Target, the type IIL restriction-modification enzyme MmeI from Coriobacteriales (possibly a single domain): MAGTKADAEAFAKRWAGRGDETQEGRSYWIDLFQNVLGVEDAIERLKFEVPVHTDSGSSHAGYIDVLIPSASALVEMKGKDVDLDKKEVRQGREVTPAEQGRGYAVGLPLNQQPRYVIACNFREIRVYDRNVNPLCTGDEYLRLELVELPKNLPALKFLNGGGVSS

Starting binder, a nanobody (VHH): QVQLQESGGGLVQAGGSLRLSCAASGTLSDFDSVGWYRQAPGKERELVAGIILGALTNYADSVKSRFTISRDNAKNTVYLQMNSLKPEDTAVYYCAAGEELFFSFDYWGQGTQVTVSS

Here is the predicted structure of the unmutated complex.
């Protein structure tokens, strides 16, 4: 029976100390959806490595690590050792993972742009609501650490597609 | 209709402490999120601290380790303990509450002035 505190505890233990961005990001989100959220059709709900154009006139394309259309969300994954407050230089600008994800969101057709931008380094999940924090900057985000997941499962209910629509 | 009323502001010397209170007219536990914002003259309102689901806390970097948000559902009150105050903490502080999980606040207090002198 997926979706219990025990399932969340098992998930947290499985991923403790792990997190290779390129090899394990897909597995992390499938595991979360199937075994913590109880979503049986997780592979149909999650789209991986979705190409986007991140600026006008550039030959550079970006890739959304995880797109979750049913929850109006995208995920920018970083490896376990990356601080989600750390900025990287992207096309002459310093951006955090959340700001990078926001850039990908606005690169989609307007009617496909996700409301939620998620930055994740396996150890924590930060959810930015673009309706409240359109630039995905600063401190207005939901922060959920892996070790706190079992006691805070309701914080992820929006991922099941049953959240507030607007 | 929910009303939020802040109290506990005032004038304090740098290095001092203040405890702000926010009394709610409704049942505080009905709100998924509560928070404190501040606005200094000429500046945009900014998040200081928030609680989601009663336990998930978030703090602005400028106040981290110095300020503590808490809620007391039995007293229908949200608190902001402010220690090691600096002149740049001078602002009107607003309490906010919402029935959604994120920082989407439907209800705001009138604000309380905090002035930190050097």
């Amino acid at each position: 029976m997926a979706g219990t505190k025990a399932d969340a505890e098992a998930f947290a233990k499985r991923w403790a100390g792990r997190g290779d961005e390129t090899q394990e990001g897909r597995s992390y989100w499938i595991d979360l959806f199937q075994n913590v959220l109880g979503v049986e059709d997780a592979i149909e709900r999650l789209k991986f490595e979705v190409p986007v154009h991140t600026d006008s006139g550039s030959s550079h394309a970006g890739y959304i690590d995880v797109l979750i259309p049913s929850a109006s969300a995208l995920v920018e994954m970083k490896g376990k050792d990356v601080d989600l407050d750390k900025k990287e230089v992207r096309q002459g600008r310093e951006v955090t993972p959340a700001e990078q994800g926001r850039g990908y969101a606005v690169g989609l057709p307007l009617n496909q742009q996700p409301r939620y931008v998620i930055a994740c380094n396996f150890r924590e999940i930060r959810v930015y609501d673009r309706n409240v924090n359109p630039l995905c900057t600063g401190d207005e985000y939901l922060r959920l650490e892996l070790v706190e997941l079992p006691k805070n499962l309701p914080a992820l209910k929006f991922l099941n597609g049953g959240g507030v629509s607007s | 209709q929910v009303q939020l009323q802040e109290s506990g502001g005032g004038l304090v010397q740098a290095g001092g402490s203040l405890r702000l209170s926010c009394a709610a007219s409704g049942t505080l536990s009905d709100f998924d999120s509560v928070g404190w914002y501040r606005q200094a003259p000429g500046k945009e309102r900014e998040l200081v601290a928030g609680i989601i689901l009663g336990a998930l806390t978030n703090y602005a970097d400028s106040v981290k380790s110095r300020f503590t948000i808490s809620r007391d559902n039995a007293k229908n009150t949200v608190y902001l303990q402010m220690n090691s105050l600096k002149p740049e903490d001078t602002a009107v502080y607003y309490c906010a509450a919402g029935e959604e999980l994120f920082f989407s606040f439907d209800y705001w207090g009138q604000g309380t002035q905090v002035t930190v002198s050097s």

The site on the target comprises strand residues Y116, V127, D129, L142, R143 and L144, helix residues E148, N152, P154, A155 and F158, and loop residues V132, D139, E140 and Y141. Numbering runs sequentially along each chain and follows no antibody scheme.

Every structure and binding outcome here is computed, and none comes from an assay. Each candidate is made from and compared with the template, the best design so far. The first template is the starting nanobody, which cannot be placed on the target with confidence.

## Candidate 1: L53F and F102M

L53F enlarges a CDR2 leucine, and F102M trades a CDR3 ring for a flexible chain. Neither original residue has dependable contacts. For this variant, the predicted strength of binding shrinks. Its pose is also uncertain, so no contact explains the loss.

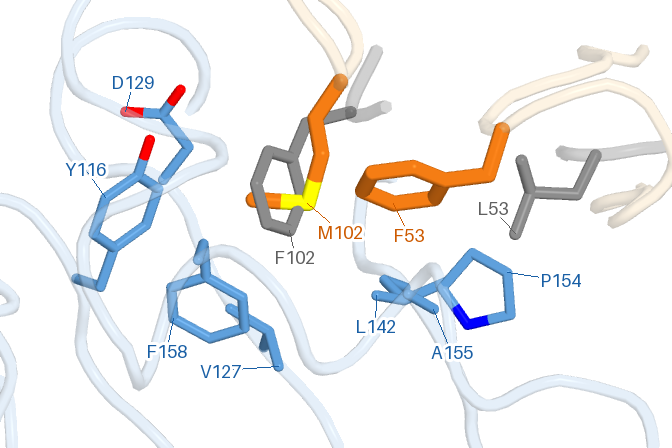
Binder swaps F102M and L53F, old side chains in gray and new in orange, with target residues including Y116, L142, P154 and F158 in blue. Dashes in these pictures mark polar contacts in a single prediction; the discussion ignores those that don't recur across predictions.

## Candidate 2: F102Y

F102Y adds a hydroxyl to the CDR3 ring, whose partners are unresolved. With it, the binder's modelled hold on the target loosens. The position may prefer a wholly nonpolar ring, though no reliable pose confirms this.

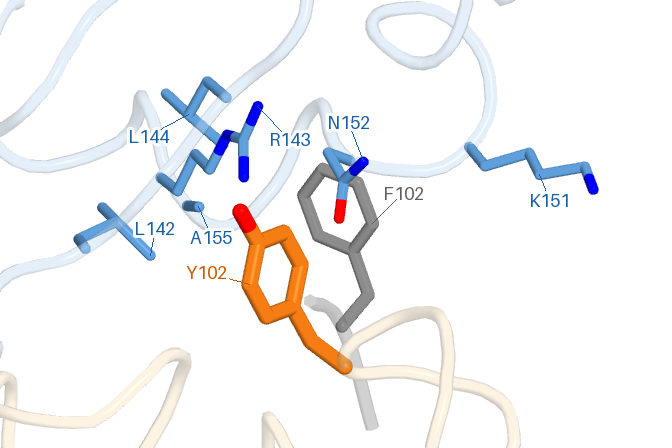
Binder swap F102Y with target L142, L144, N152 and A155, the old binder overlaid on the new pose.

## Candidate 3: L53F

L53F now comes alone, replacing a leucine whose contacts are unknown. The variant's predicted grip on the target loosens. Placement remains doubtful, so a poor fit for the larger ring is only a guess.

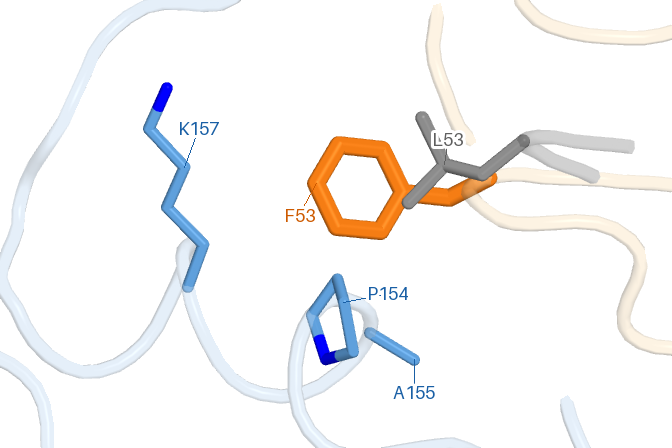
Binder swap L53F with target P154, A155 and K157, the old binder overlaid on the new pose.

## Candidate 4: L56K, N58R and F103W

L56K and N58R put positive charges in CDR2, while F103W enlarges a CDR3 ring, all at positions without established partners. Binding after these swaps is predicted to be weaker. No trustworthy pose emerges, and their effects cannot be separated.

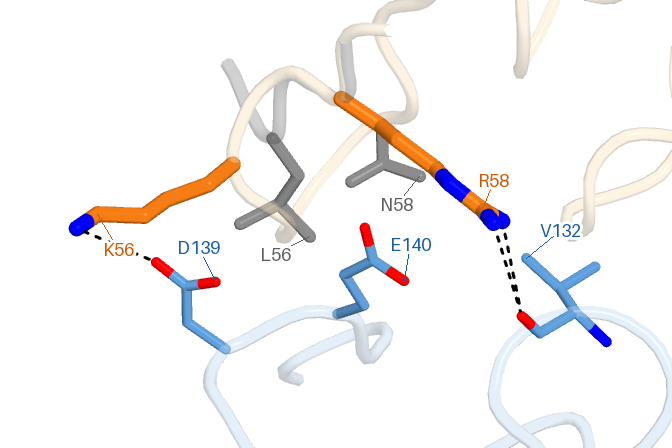
Binder swaps L56K and N58R with target V132, D139 and E140, the old binder overlaid on the new pose.

## Candidate 5: F103L

F103L replaces a CDR3 ring of uncertain contacts with a smaller, branched chain. The target is expected to find this binder a looser partner. That hints at a preference for an aromatic residue, although the complex stays unresolved.

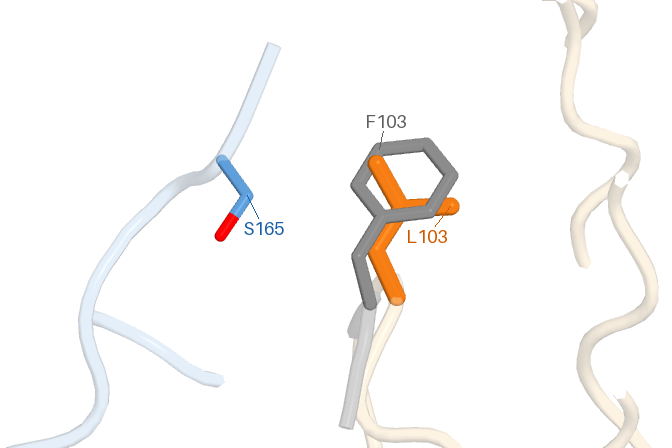
Binder swap F103L with target S165, the old binder overlaid on the new pose.

## Candidate 6: I52V, L53F and A55R

In the still unplaced CDR2, I52V trims a side chain, L53F adds a ring and A55R adds a long cation. The computed strength of binding shrinks, again without a credible pose. L53F is unfavorable alone and may account for some of the drop.

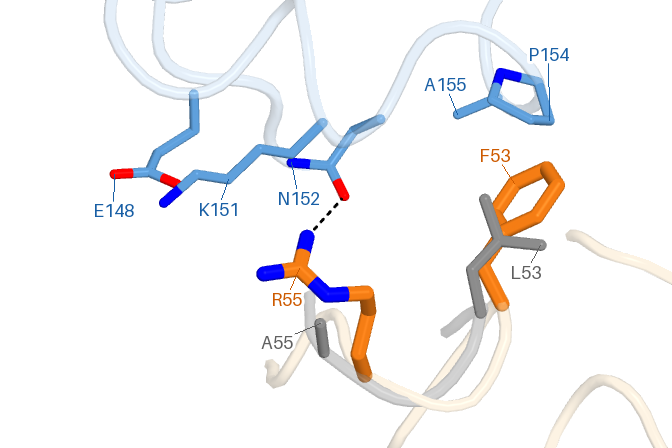
Binder swaps L53F and A55R with target E148, K151, N152, P154 and A155.

## Candidate 7: F102G, F103M and S104Y

F102G and F103M remove neighboring CDR3 rings, and S104Y adds one beside them. The old contacts are undetermined. With these swaps, the binder's predicted hold loosens. The new ring may be no substitute for those lost, but the pose is too uncertain to tell.

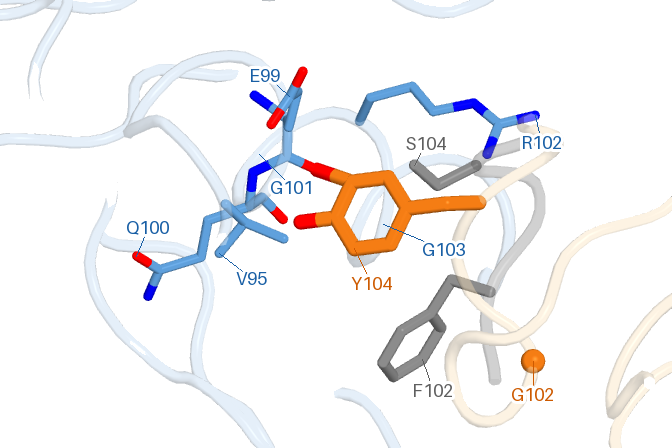
Binder swaps F102G and S104Y with target V95, E99, Q100 and R102, the old binder overlaid on the new pose.

## Candidate 8: V34M and A55S

V34M lengthens a CDR1 side chain, and A55S adds a hydroxyl in CDR2. Neither old residue has assignable contacts. The variant's predicted grip tightens greatly, and it becomes the template.

The binder now takes a confident pose. Its S55 hydrogen bonds to target N152, while its M34 makes no lasting contact with the target. The small hydroxyl may anchor CDR2 to that amide, and the methionine may support the loops from within, but neither swap is tested alone.

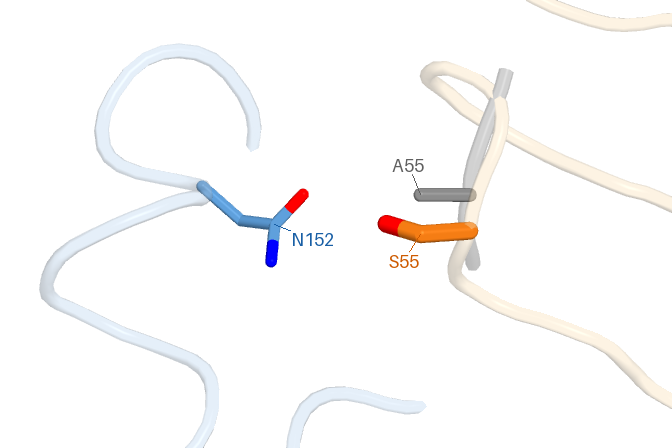
Binder swap A55S with target N152.

## Candidate 9: L56I and N58R

L56I reshapes a leucine lying against target L144, E148 and N152. N58R replaces an asparagine that hydrogen bonds to the backbone of target D139 and Y141. Binding after the pair is predicted to be much weaker.

The defined pose disappears. Arginine might seem suited to an acidic loop, but it is probably too long to reproduce the short amide's backbone bonds. Isoleucine's earlier branch may also spoil the packing.

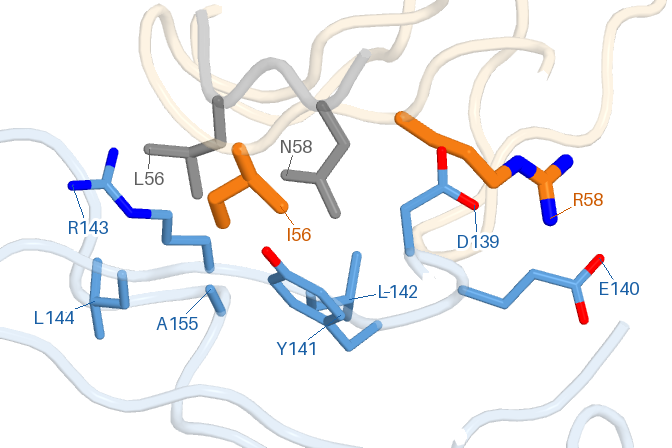
Binder swaps L56I and N58R with target D139, E140, Y141 and L144.

## Candidate 10: L56K, N58W and F103I

L56K puts a charge where leucine meets target L144, E148 and N152, and N58W removes the backbone-binding amide. F103I takes away a ring resting on target E140 and Y141. The target is expected to find this binder a far looser partner.

No reliable placement survives. Disturbing packing and hydrogen bonding together plausibly explains the loss, though each swap's share is unknown.

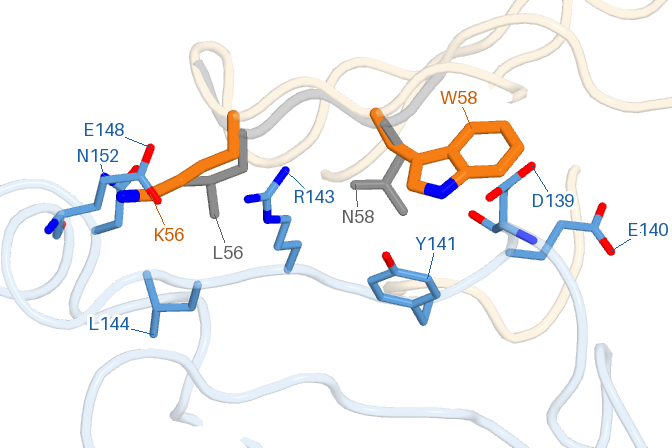
Binder swaps L56K and N58W with target D139, Y141, L144 and E148, the variant overlaid on the template's pose.

## Candidate 11: F103Y

F103Y adds a hydroxyl to the ring that sits against target E140 and Y141. For this variant, the predicted strength of binding grows, and the swap joins the template.

Binder Y103 keeps the same partners, with no new hydrogen bond evident. Elsewhere, binder E100 loses both a salt bridge to target R115 and an unfavorable approach to target D129. Tyrosine may suit this partly polar loop, or a small CDR3 shift may ease repulsion; the contacts do not settle it.

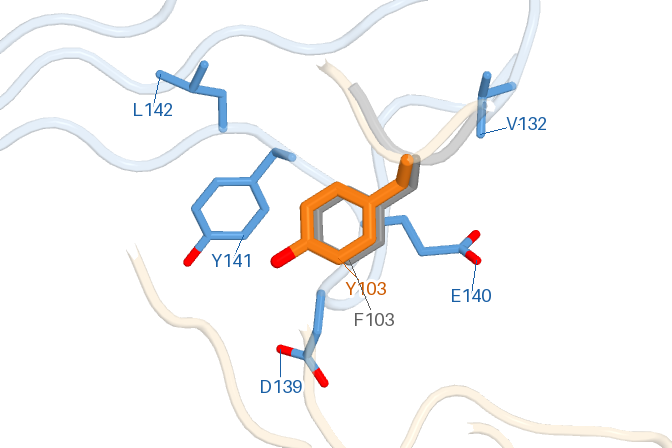
Binder swap F103Y with target V132, D139, E140, Y141 and L142.

## Candidate 12: Y103L and S104E

Y103L removes the ring from target E140 and Y141, and S104E replaces a serine that only grazes target V132. With both, the binder's modelled hold loosens sharply.

The pose becomes uncertain. Leucine at binder position 103 is also unfavorable in candidate 5, which points to the missing ring. The glutamate may add repulsion from target D129 or E140.

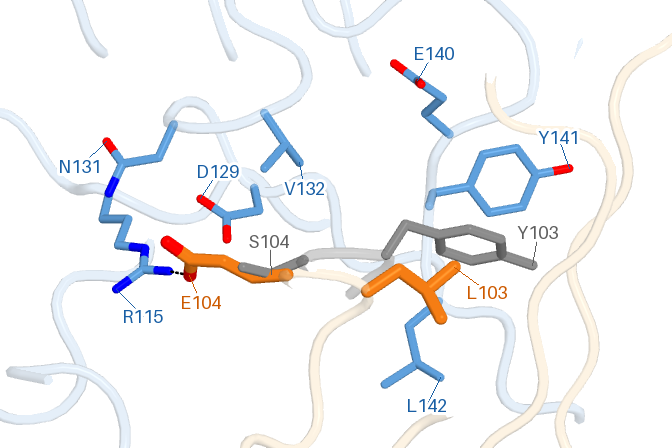
Binder swaps Y103L and S104E with target D129, V132, E140 and Y141.

## Candidate 13: D32N, G54E and F105L

D32N neutralizes a CDR1 aspartate that forms a salt bridge with target K157. G54E in CDR2 and F105L in CDR3 alter residues with no persistent target contact. The variant's predicted grip tightens, and all three swaps pass into the template.

Binder N32 and L105 have no steady partners, and E54 just brushes target N152. Binder L56 gains packing against target L142, S55 loses its hydrogen bond to target N152, and D61 no longer sits close to the like-charged target D139. A slight reseating may buy enough packing and charge relief to outweigh the lost polar bonds, but no single swap can be credited.

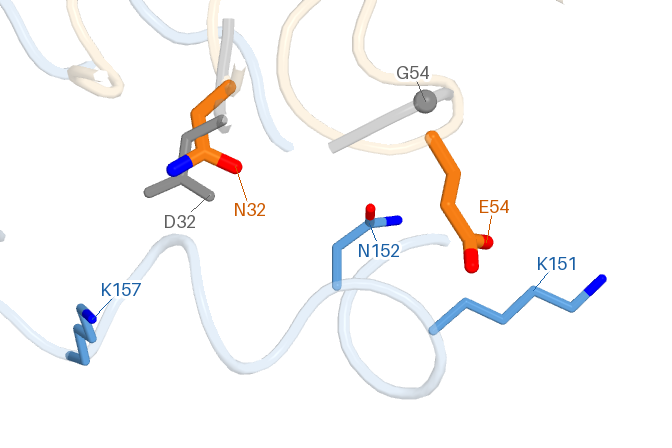
Binder swaps D32N and G54E with target K151, N152 and K157.

## Candidate 14: E54D

E54D shortens the acid that lightly touches target N152. Binding after the swap is predicted to be about the same, and the template keeps E54.

Binder D54 has no regular contact, while its neighbor L53 now leans on target N152. The length of the acid appears to matter little at this edge of the interface.

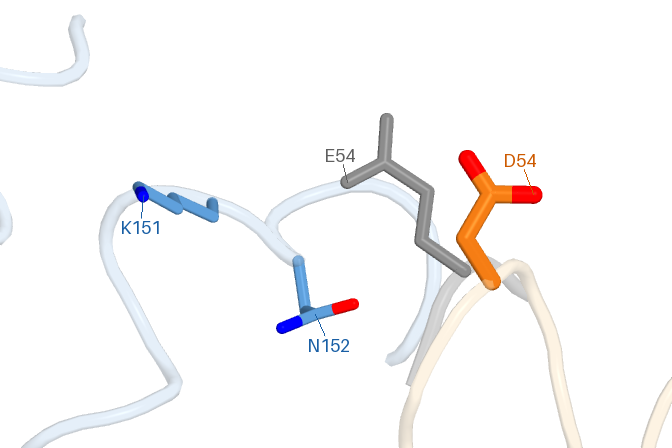
Binder swap E54D with target K151 and N152.

## Candidate 15: L101W and Y103D

L101W enlarges a leucine seated on target A155, and Y103D puts an acid where the ring meets target E140 and Y141. The target is expected to find this binder a much looser partner.

The complex can no longer be modelled with confidence. Tryptophan may crowd the target helix, while aspartate gives up aromatic packing and could repel target E140. Either might suffice.

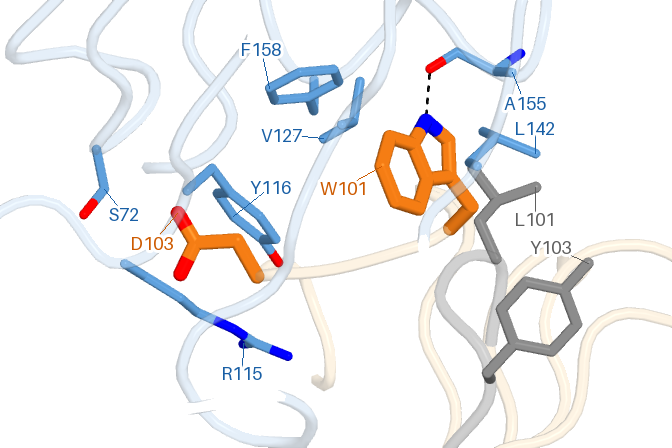
Binder swaps L101W and Y103D with target Y116, V127, L142, A155 and F158.

## Candidate 16: F102T and S104M

F102T replaces a ring nestled among target Y116, V127, D129, L142 and F158. S104M lengthens the serine that skims target V132. For this variant, the computed strength of binding shrinks greatly.

Binder T102 only grazes target V132, against which M104 now packs. Binder L53 gains contact with target N152, and D61 again approaches target D139. The likeliest cause is the vacated, largely hydrophobic pocket, which a small polar threonine cannot fill. Extra packing at the rim apparently does not compensate.

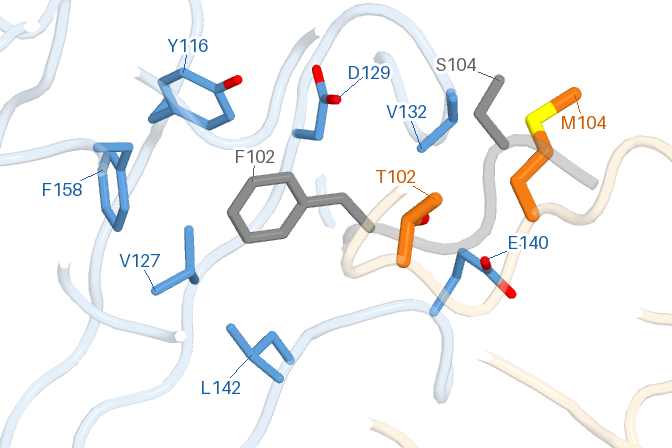
Binder swaps F102T and S104M with target Y116, V127, V132, L142 and F158.

## Candidate 17: I52P, E100G and Y103F

I52P replaces an isoleucine pressed against target L142, and E100G removes a side chain with no stable target contact. Y103F strips the hydroxyl from the ring on target E140 and Y141. With these swaps, the binder's predicted hold loosens greatly.

No dependable pose remains. Y103F reverses an earlier gain, proline may distort CDR2, and glycine may leave CDR3 too flexible.

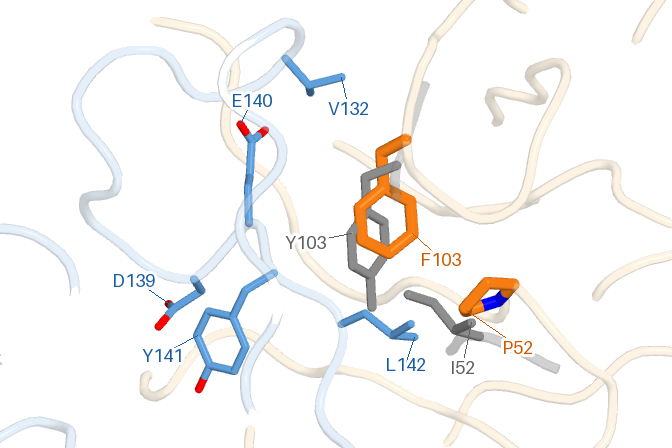
Binder swaps Y103F and I52P with target V132, D139, E140, Y141 and L142.

## The design and its interface

The best design overall is candidate 13, which carries D32N, V34M, G54E, A55S, F103Y and F105L. It is predicted to bind far better than the starting nanobody, through a confidently modelled interface.

Its sequence: QVQLQESGGGLVQAGGSLRLSCAASGTLSDFNSMGWYRQAPGKERELVAGIILESLTNYADSVKSRFTISRDNAKNTVYLQMNSLKPEDTAVYYCAAGEELFYSLDYWGQGTQVTVSS

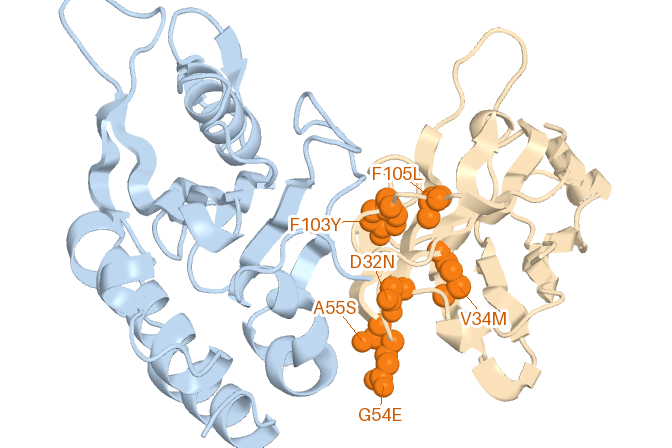
The whole final complex, with the target in pale blue, the binder in pale orange and side chains that differ from the start as orange spheres.

The predictions favor two aromatic anchors in CDR3. Binder position 102 wants phenylalanine for the pocket formed by target Y116, V127, D129, L142 and F158. Position 103 wants a ring against target E140 and Y141, with tyrosine preferred to phenylalanine.

Around these, the models favor medium-sized aliphatic side chains: binder I52 on target L142, L53 on target P154 and A155, L101 on target A155, and L56 across target L142, L144, E148 and N152. The acidic target loop is met by neutral groups. Binder N58 hydrogen bonds to the backbone of target D139 and Y141, framework Y37 hydrogen bonds to target E140, and framework L47 lies against target D139 and E140. Most of this rests on contacts and combined swaps, and the framework positions are never varied.

Binder M34 and S55 are worth keeping as a pair, although the serine's hydrogen bond appears dispensable, and position 54 accepts either acid. The predictions argue against removing either CDR3 anchor ring, or putting phenylalanine at binder position 53. More tentatively, since these swaps come only in combination, they disfavor bulky residues at 58 or 101, lysine at 56, proline at 52, and acids at 103 or 104 near the target's own negative charges.